The target is a Clostridia protein containing an RNA polymerase sigma factor 70 region 4 type 2 domain, and the sequence here may be only part of it. The site spans several helices and their neighbouring loops.

Target: MRQEERRLLKELYEDYSVPLKRFAASIGVHYDDIEDIVHDTIMGYYERYPMDWDAKLKTTILIKILYSRWRDSIRKNSRCVASIDDQDEEFLLMTKLLGTDTLTCIMDNELYREIWKLVNGMKKDWRDVIILRIIQELSTEETCEILKIPGTVCRSRLSRARKELRKRIIEAGLLDDYR

Starting minibinder, 94 residues: SNKKKLLLAPVLALVGAYIRGGKYFVEDDELTEQDVQDVATIALEMVIVYPASEDEEVLFESLKRNLKKEKVKMSDKDIREVVKLIKKQQKELQ

Predicted starting complex, target first:
Amino acid sequence: MRQEERRLLKELYEDYSVPLKRFAASIGVHYDDIEDIVHDTIMGYYERYPMDWDAKLKTTILIKILYSRWRDSIRKNSRCVASIDDQDEEFLLMTKLLGTDTLTCIMDNELYREIWKLVNGMKKDWRDVIILRIIQELSTEETCEILKIPGTVCRSRLSRARKELRKRIIEAGLLDDYR
Amino acid sequence: SNKKKLLLAPVLALVGAYIRGGKYFVEDDELTEQDVQDVATIALEMVIVYPASEDEEVLFESLKRNLKKEKVKMSDKDIREVVKLIKKQQKELQ
Repeated sequence: MRQEERRLLKELYEDYSVPLKRFAASIGVHYDDIEDIVHDTIMGYYERYPMDWDAKLKTTILIKILYSRWRDSIRKNSRCVASIDDQDEEFLLMTKLLGTDTLTCIMDNELYREIWKLVNGMKKDWRDVIILRIIQELSTEETCEILKIPGTVCRSRLSRARKELRKRIIEAGLLDDYR
Repeated sequence: SNKKKLLLAPVLALVGAYIRGGKYFVEDDELTEQDVQDVATIALEMVIVYPASEDEEVLFESLKRNLKKEKVKMSDKDIREVVKLIKKQQKELQ
């Protein structure tokens, strides 16, 4: 019954655990914590993100999830540890590229899980634009580059996908909208 | 190009940073981590549901009602700040 799910999760580990461990080490995750943060990162992806994305997009999202979890760990434990990466220009660039989107990666919230269920139930073309444009807040240019679509197609899909997602949010009772 | 991407922050992160940066809330009660997550999620839903042209007062009343439903206590002043962030993110989606 859940044999396919175990296989997909195993594939994620096989494909990404080593690159993620290397990334975690490079940003200063303590050696004792690397296995746990990589596991949590892969589970976070598996629970929410599409399995049919290509390796480049999967890697991008996995790195964002891992970095967000690392930042939350630092903030929770010590304020002085948060300054260790200020001067590394490459790491600072990675930090800015990944953003401060820790809430979307580590939120364990019933309402948020329901939103993700609705998003993942949409057809691929609409799901992908919603995730990239709204949840990850990538620009139209960035989204078009990733999805290999023209800007007019991206805007049209986003408009239609938002209308459908609005309907599903209201029908599911996730937001009271009297208009 | 890539540097423009680095300067943009997601609406959920902005809402969370505003609430935690205020740490504070004009009310005497501090928001729990769960409350912060509820505000962030409701704001995300509102970015999706409402058109960018929607009146700020409609957004204010909607956010206030949905926060009450989730039992999140937030001052009218803070609610209006979240509405401003929602409108800002909606502009970015245009």

All structures and outcomes here are computed, and none has been checked by experiment. Edits are always in the binder, and each round is built on and compared with the running best. Residues numbered above 94 are the target's, and lower numbers are the binder's unless stated.

Round 1 tries L44R/E45D/R65A, and the binder is predicted to bind far worse. Previously, E45 lay against I115, L174 and L175, and R65 against Y178. The variant has no reliable pose, so a charge at 44 disturbing this nonpolar surface is only a guess.

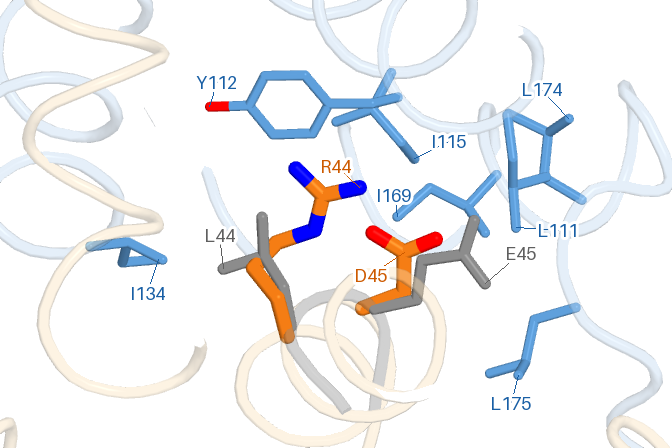
E45D and L44R overlaid on the earlier pose near Y112, I115 and L175, with old side chains gray, new ones orange and target residues blue. Each close-up shows one of several predicted models, with close polar atoms joined by dashes; the description keeps to bonds found in a majority of the models.

In round 2, L14G/R20Q/D38N/E45L is expected to raise affinity and becomes the running best. L45 keeps the glutamate's neighbours and adds L111 and I169. Replacing a charge with leucine in this hydrophobic pocket probably helps, though the edit is not isolated. N38 retains the hydrogen bond to N109, and Y50 gains one to D177 as the pose shifts.

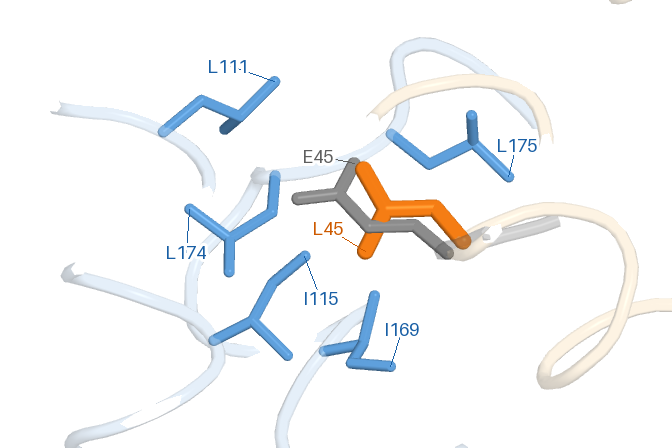
E45L among L111, I115, I169, L174 and L175.

Round 3's variant, V11Y/A40S/N66H/L93E, is predicted to be strongly affinity-lowering. Position 11 loses its backbone hydrogen bond to E137, and position 66 its bond to the D176 backbone. Residue 93 leaves R133 and I134 for L158 and a salt bridge with R162, which apparently cannot cover the losses.

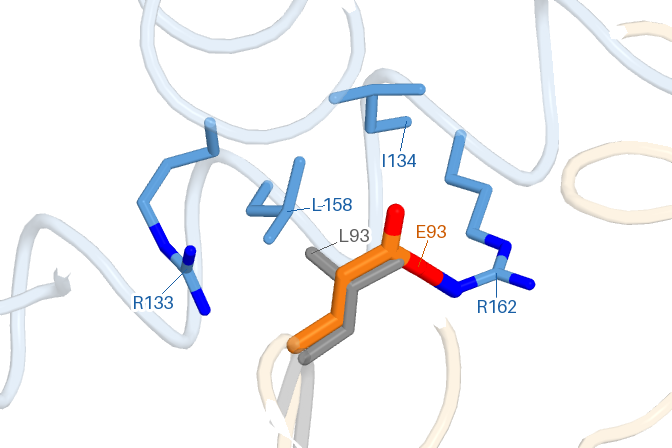
L93E with R133, I134, L158 and R162.

For L7F/G16H/Q89Y in round 4, predicted binding goes sharply down. Y89 rests on E137 as the glutamine did, while F7 and H16 make little or no contact. The pose moves and E92 loses its backbone bond to R133, but the contacts do not explain so large a drop.

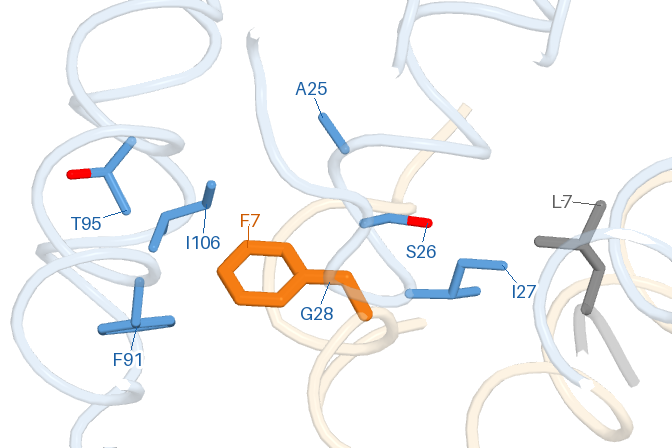
L7F near target residues S26 and I27, with the old binder overlaid on the new pose.

With K5T/A9S/L93E in round 5, modelled binding is worse. S9 reaches I135, but E93 again trades nonpolar packing for the R162 salt bridge, and I48 also comes off I134. This suggests that covering I134 is worth more than the charge pair.

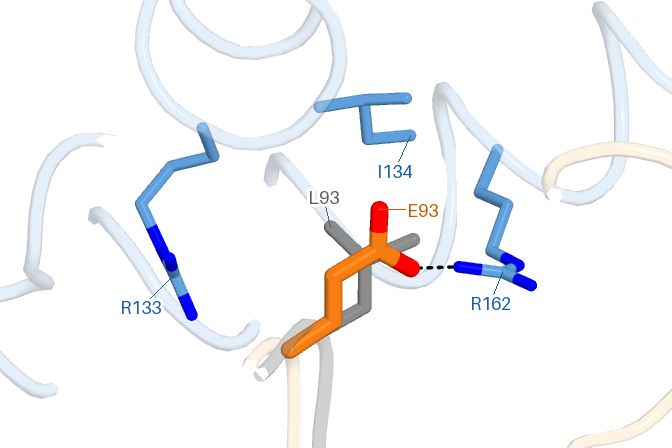
L93E beside R133, I134 and R162, with the old binder overlaid on the new pose.

In round 6, I42V/E92Q/L93E is expected to lower affinity greatly. Contacts at 42 and 92 are unchanged, while E93 once more abandons I134 and pairs with R162. That makes L93E the main suspect, although it is never tested alone.

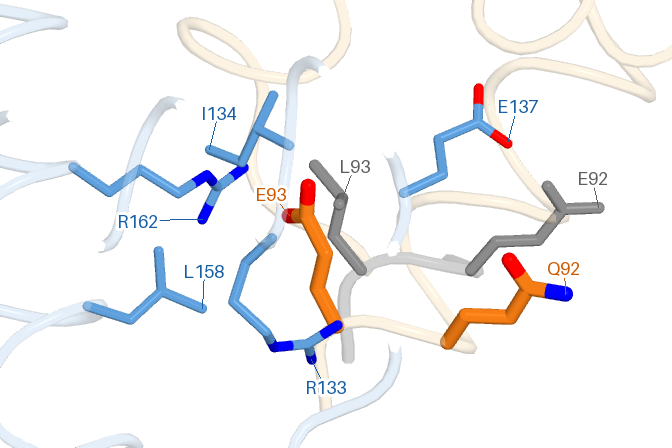
L93E and E92Q near R133, I134 and R162.

Round 7's M46F/Y50H/Q89E/Q90E is computed to be affinity-lowering. F46 still covers L175, but H50 settles on Y178 without the tyrosine's hydrogen bonds to R162 and D177. E89 also brings a negative charge close to E137, where repulsion is likely.

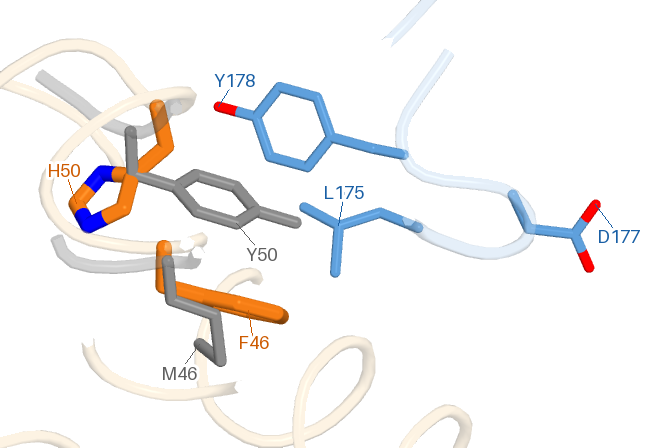
Y50H and M46F with L175, D177 and Y178.

For V11P/I19V/T41A in round 8, the predicted direction is upward, and these edits are carried forward. A41 keeps the threonine's contacts with L111 and Y112, and L44 now reaches I115. A smaller side chain may let the binder's second helix seat better. P11 gives up a backbone bond to E137, and V19 has no stable contact.

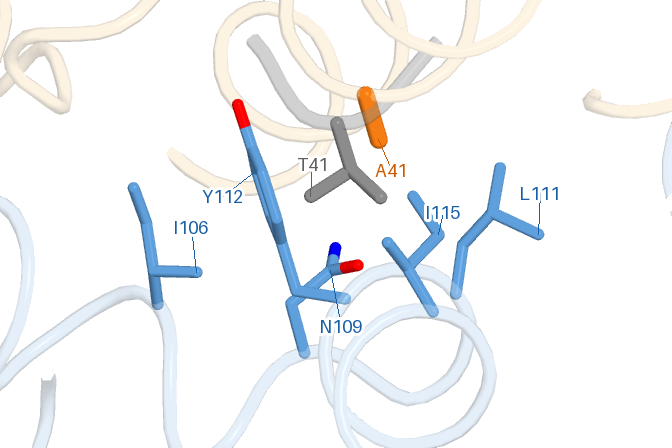
T41A near N109, L111, Y112 and I115.

With E27G/R65K/Q89R in round 9, the binder is predicted to bind better, giving a new running best. R89 hydrogen-bonds to the R133 backbone and lies against E137, whose negative charge may offset having two arginines close together. K65 stays on D177 without the former salt bridge, and G27 has no lasting contact. In the shifted pose, L7 and A9 pair backbone to backbone with L103 while L8 leans on it, so the gain may be indirect.

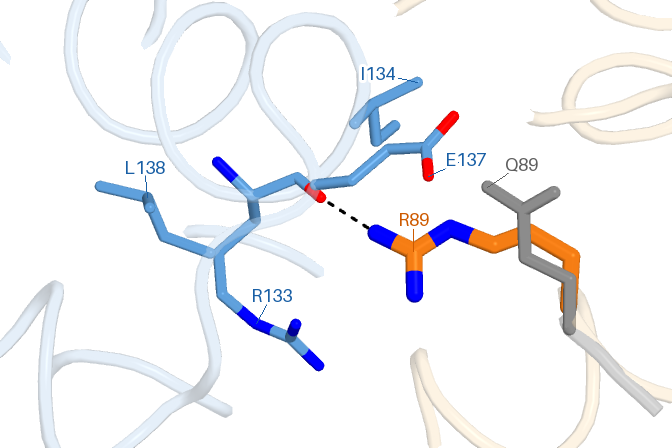
Q89R with R133, I134 and E137.

In round 10, P10G/Q34E/S53N is expected to lower affinity. Glycine gives up the proline's packing against Q136 and E137 and probably loosens the loop. E34 loses the hydrogen bond to the D108 backbone, perhaps because a carboxylate cannot donate one as glutamine can.

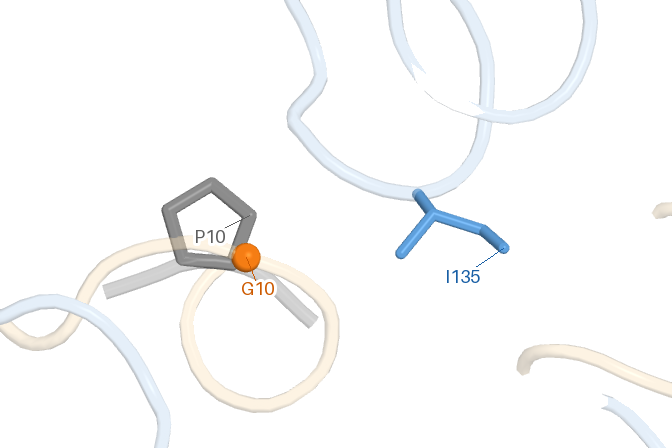
P10G beside I135, with the old binder overlaid on the new pose.

Round 11's L8K/A41I/L45S is modelled as affinity-lowering. Of the leucine's pocket contacts, the small, polar S45 keeps only L175. The bulkier I41 touches more of the target but may displace the helix. K8 leaves L103, and the flanking backbone bonds go too.

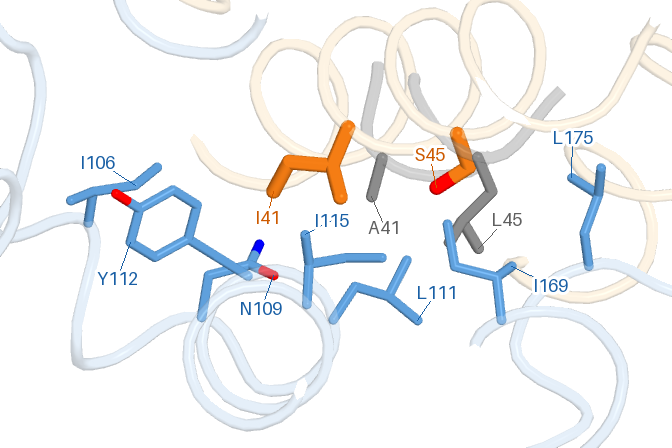
A41I and L45S near L111, Y112, I115 and L175.

For L8S/G14L/K65R in round 12, predicted binding stays about level, so the running best stands. L7 and A9 lose their bonds to L103, but S8 forms its own with L103 and T104, which may compensate. L14 drops a backbone bond to E137, while R65 restores the D177 salt bridge.

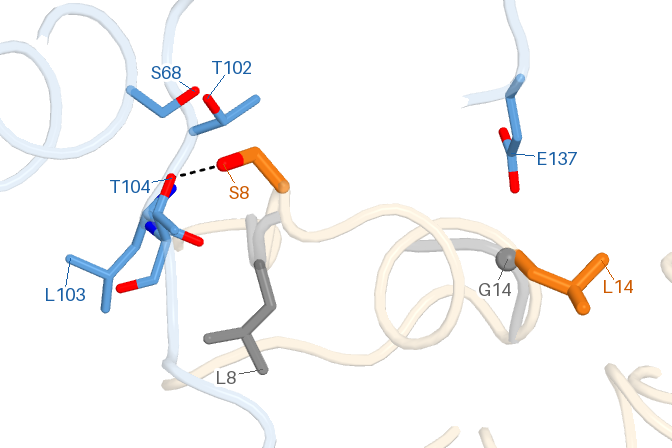
L8S and G14L with L103, T104 and E137, the old binder overlaid on the new pose.

With L8I/A9G/V19M in round 13, the binder is predicted to bind about the same, and the edits are not kept. Packing on L103 and T104 thins, yet G9 preserves the backbone bond to L103. Main-chain pairing seems to matter more here than the particular side chains.

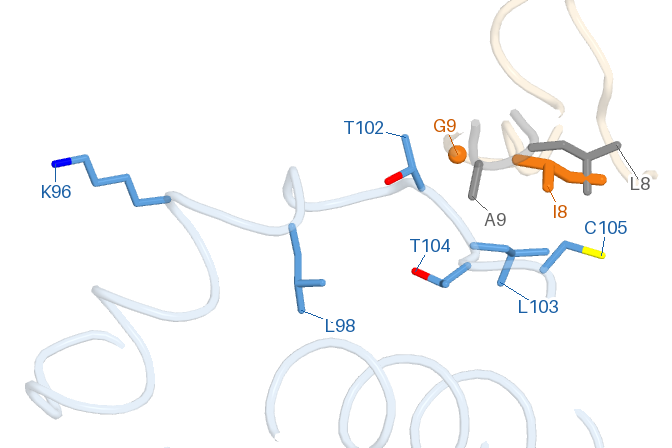
A9G and L8I near L103, T104 and C105.

In round 14, L12E/L45V/K69M is expected to reduce affinity. The shorter V45 no longer reaches I169 or L174, the charged E12 leaves C105 and M107, and M69 cannot form the salt bridge to D176. The L103 pairing also disappears, so several causes are possible.

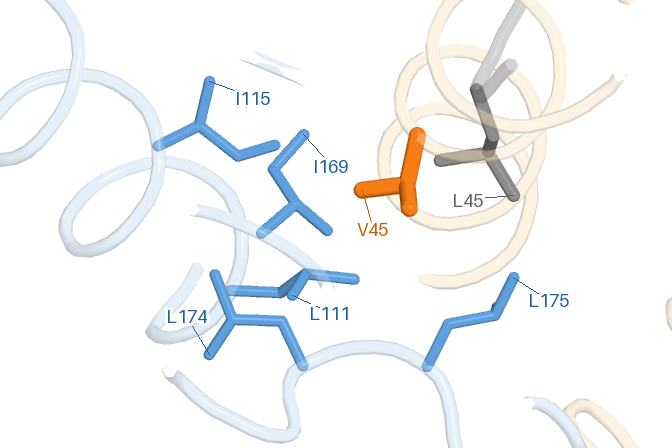
L45V among L111, I115, I169, L174 and L175.

Round 15's Y24F/L44Y/K69R/Q90M is predicted to be affinity-lowering. Y44 exchanges Y112 for I134 and I135, and F24 settles on C105 as E33 leaves it. R69 bonds to the L174 backbone instead of pairing with D176. The lost salt bridge or the extra bulk at 44 could be responsible.

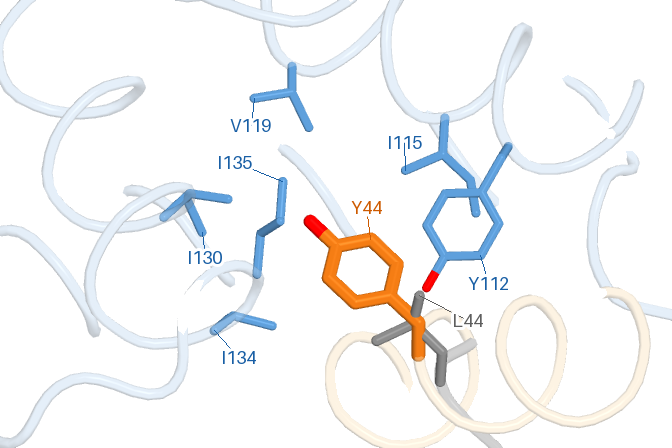
L44Y with Y112, I115, I134 and I135.

For L8V/E33F/Q34Y in round 16, computed binding moves downward. F33 leaves C105 for target residues R22, F23 and S26, and Y34 switches its hydrogen bond from the backbone of D108 to that of E110. Residues 7 to 9 release L103 in the altered pose, which probably outweighs the new aromatic packing.

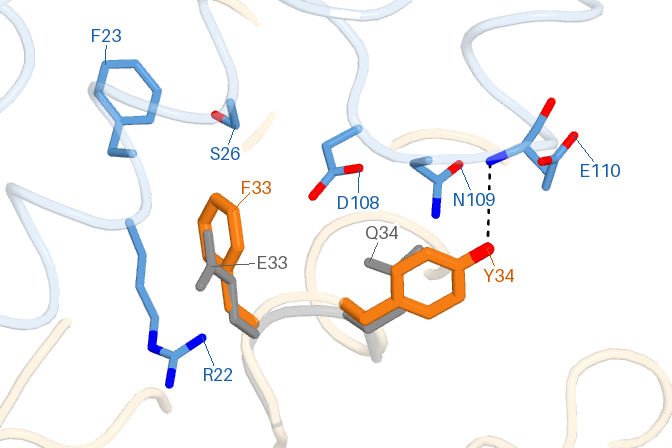
E33F and Q34Y near target residues R22, F23, N109 and E110, with the old binder overlaid on the new pose.

With Q34Y/Q37S/L45M/R89S in round 17, predicted binding is about the same, and the running best is unchanged. M45, long and nonpolar, keeps the pocket contacts except L111. S37 loses the bonds to the I106 and D108 backbones and S89 disengages, yet there is no net cost, which the contacts do not fully explain.

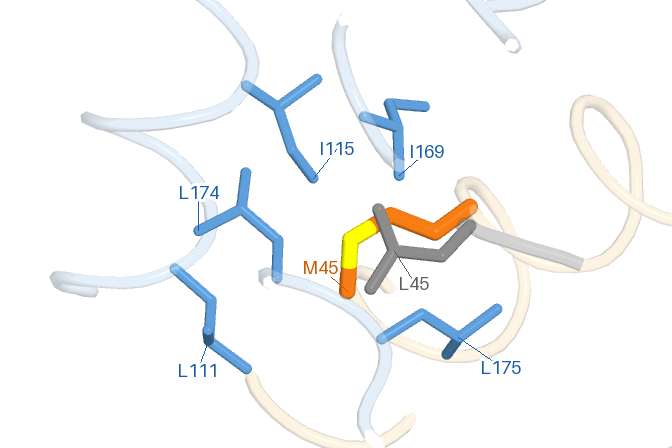
L45M among L111, I115, I169, L174 and L175.

The overall best is the round 9 design, combining L14G/R20Q/D38N/E45L, V11P/I19V/T41A and E27G/R65K/Q89R. It is predicted to bind far better than the start, with a confidently modelled interface.

Final sequence: SNKKKLLLAPPLAGVGAYVQGGKYFVGDDELTEQDVQNVAAIALLMVIVYPASEDEEVLFESLKKNLKKEKVKMSDKDIREVVKLIKKRQKELQ

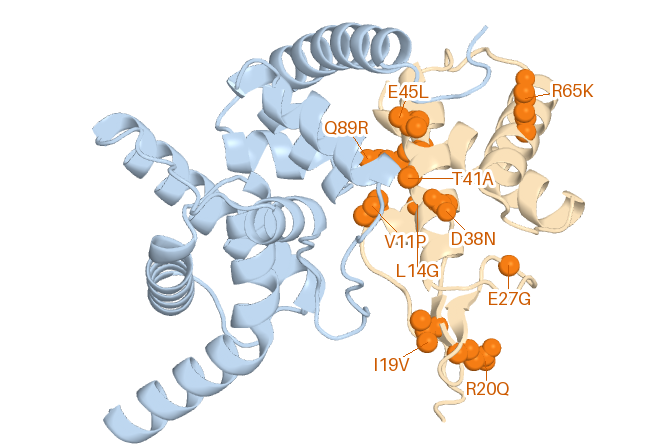
The final complex, with the target pale blue, the binder pale orange and side chains that differ from the start as orange spheres.

Because the edits come in groups, preferences at single positions are inferences. The predictions favor a nonpolar face on the binder's second helix, centred on leucine or possibly methionine at 45, which fills the pocket around I115, I169, L174 and L175. A small residue at 41, L44, I48 and V49 complete that face. Around it, they favor leucine at 93 on I134, lysine at 69 paired with D176, proline at 10, and backbone pairing between residues 7 to 9 and L103. Positions 14, 65 and 89 appear more tolerant. They disfavor short or polar side chains at 45, glutamate at 93 despite its salt bridge, a negative charge at 89 beside E137, and new contacts that come at the cost of the L103 pairing.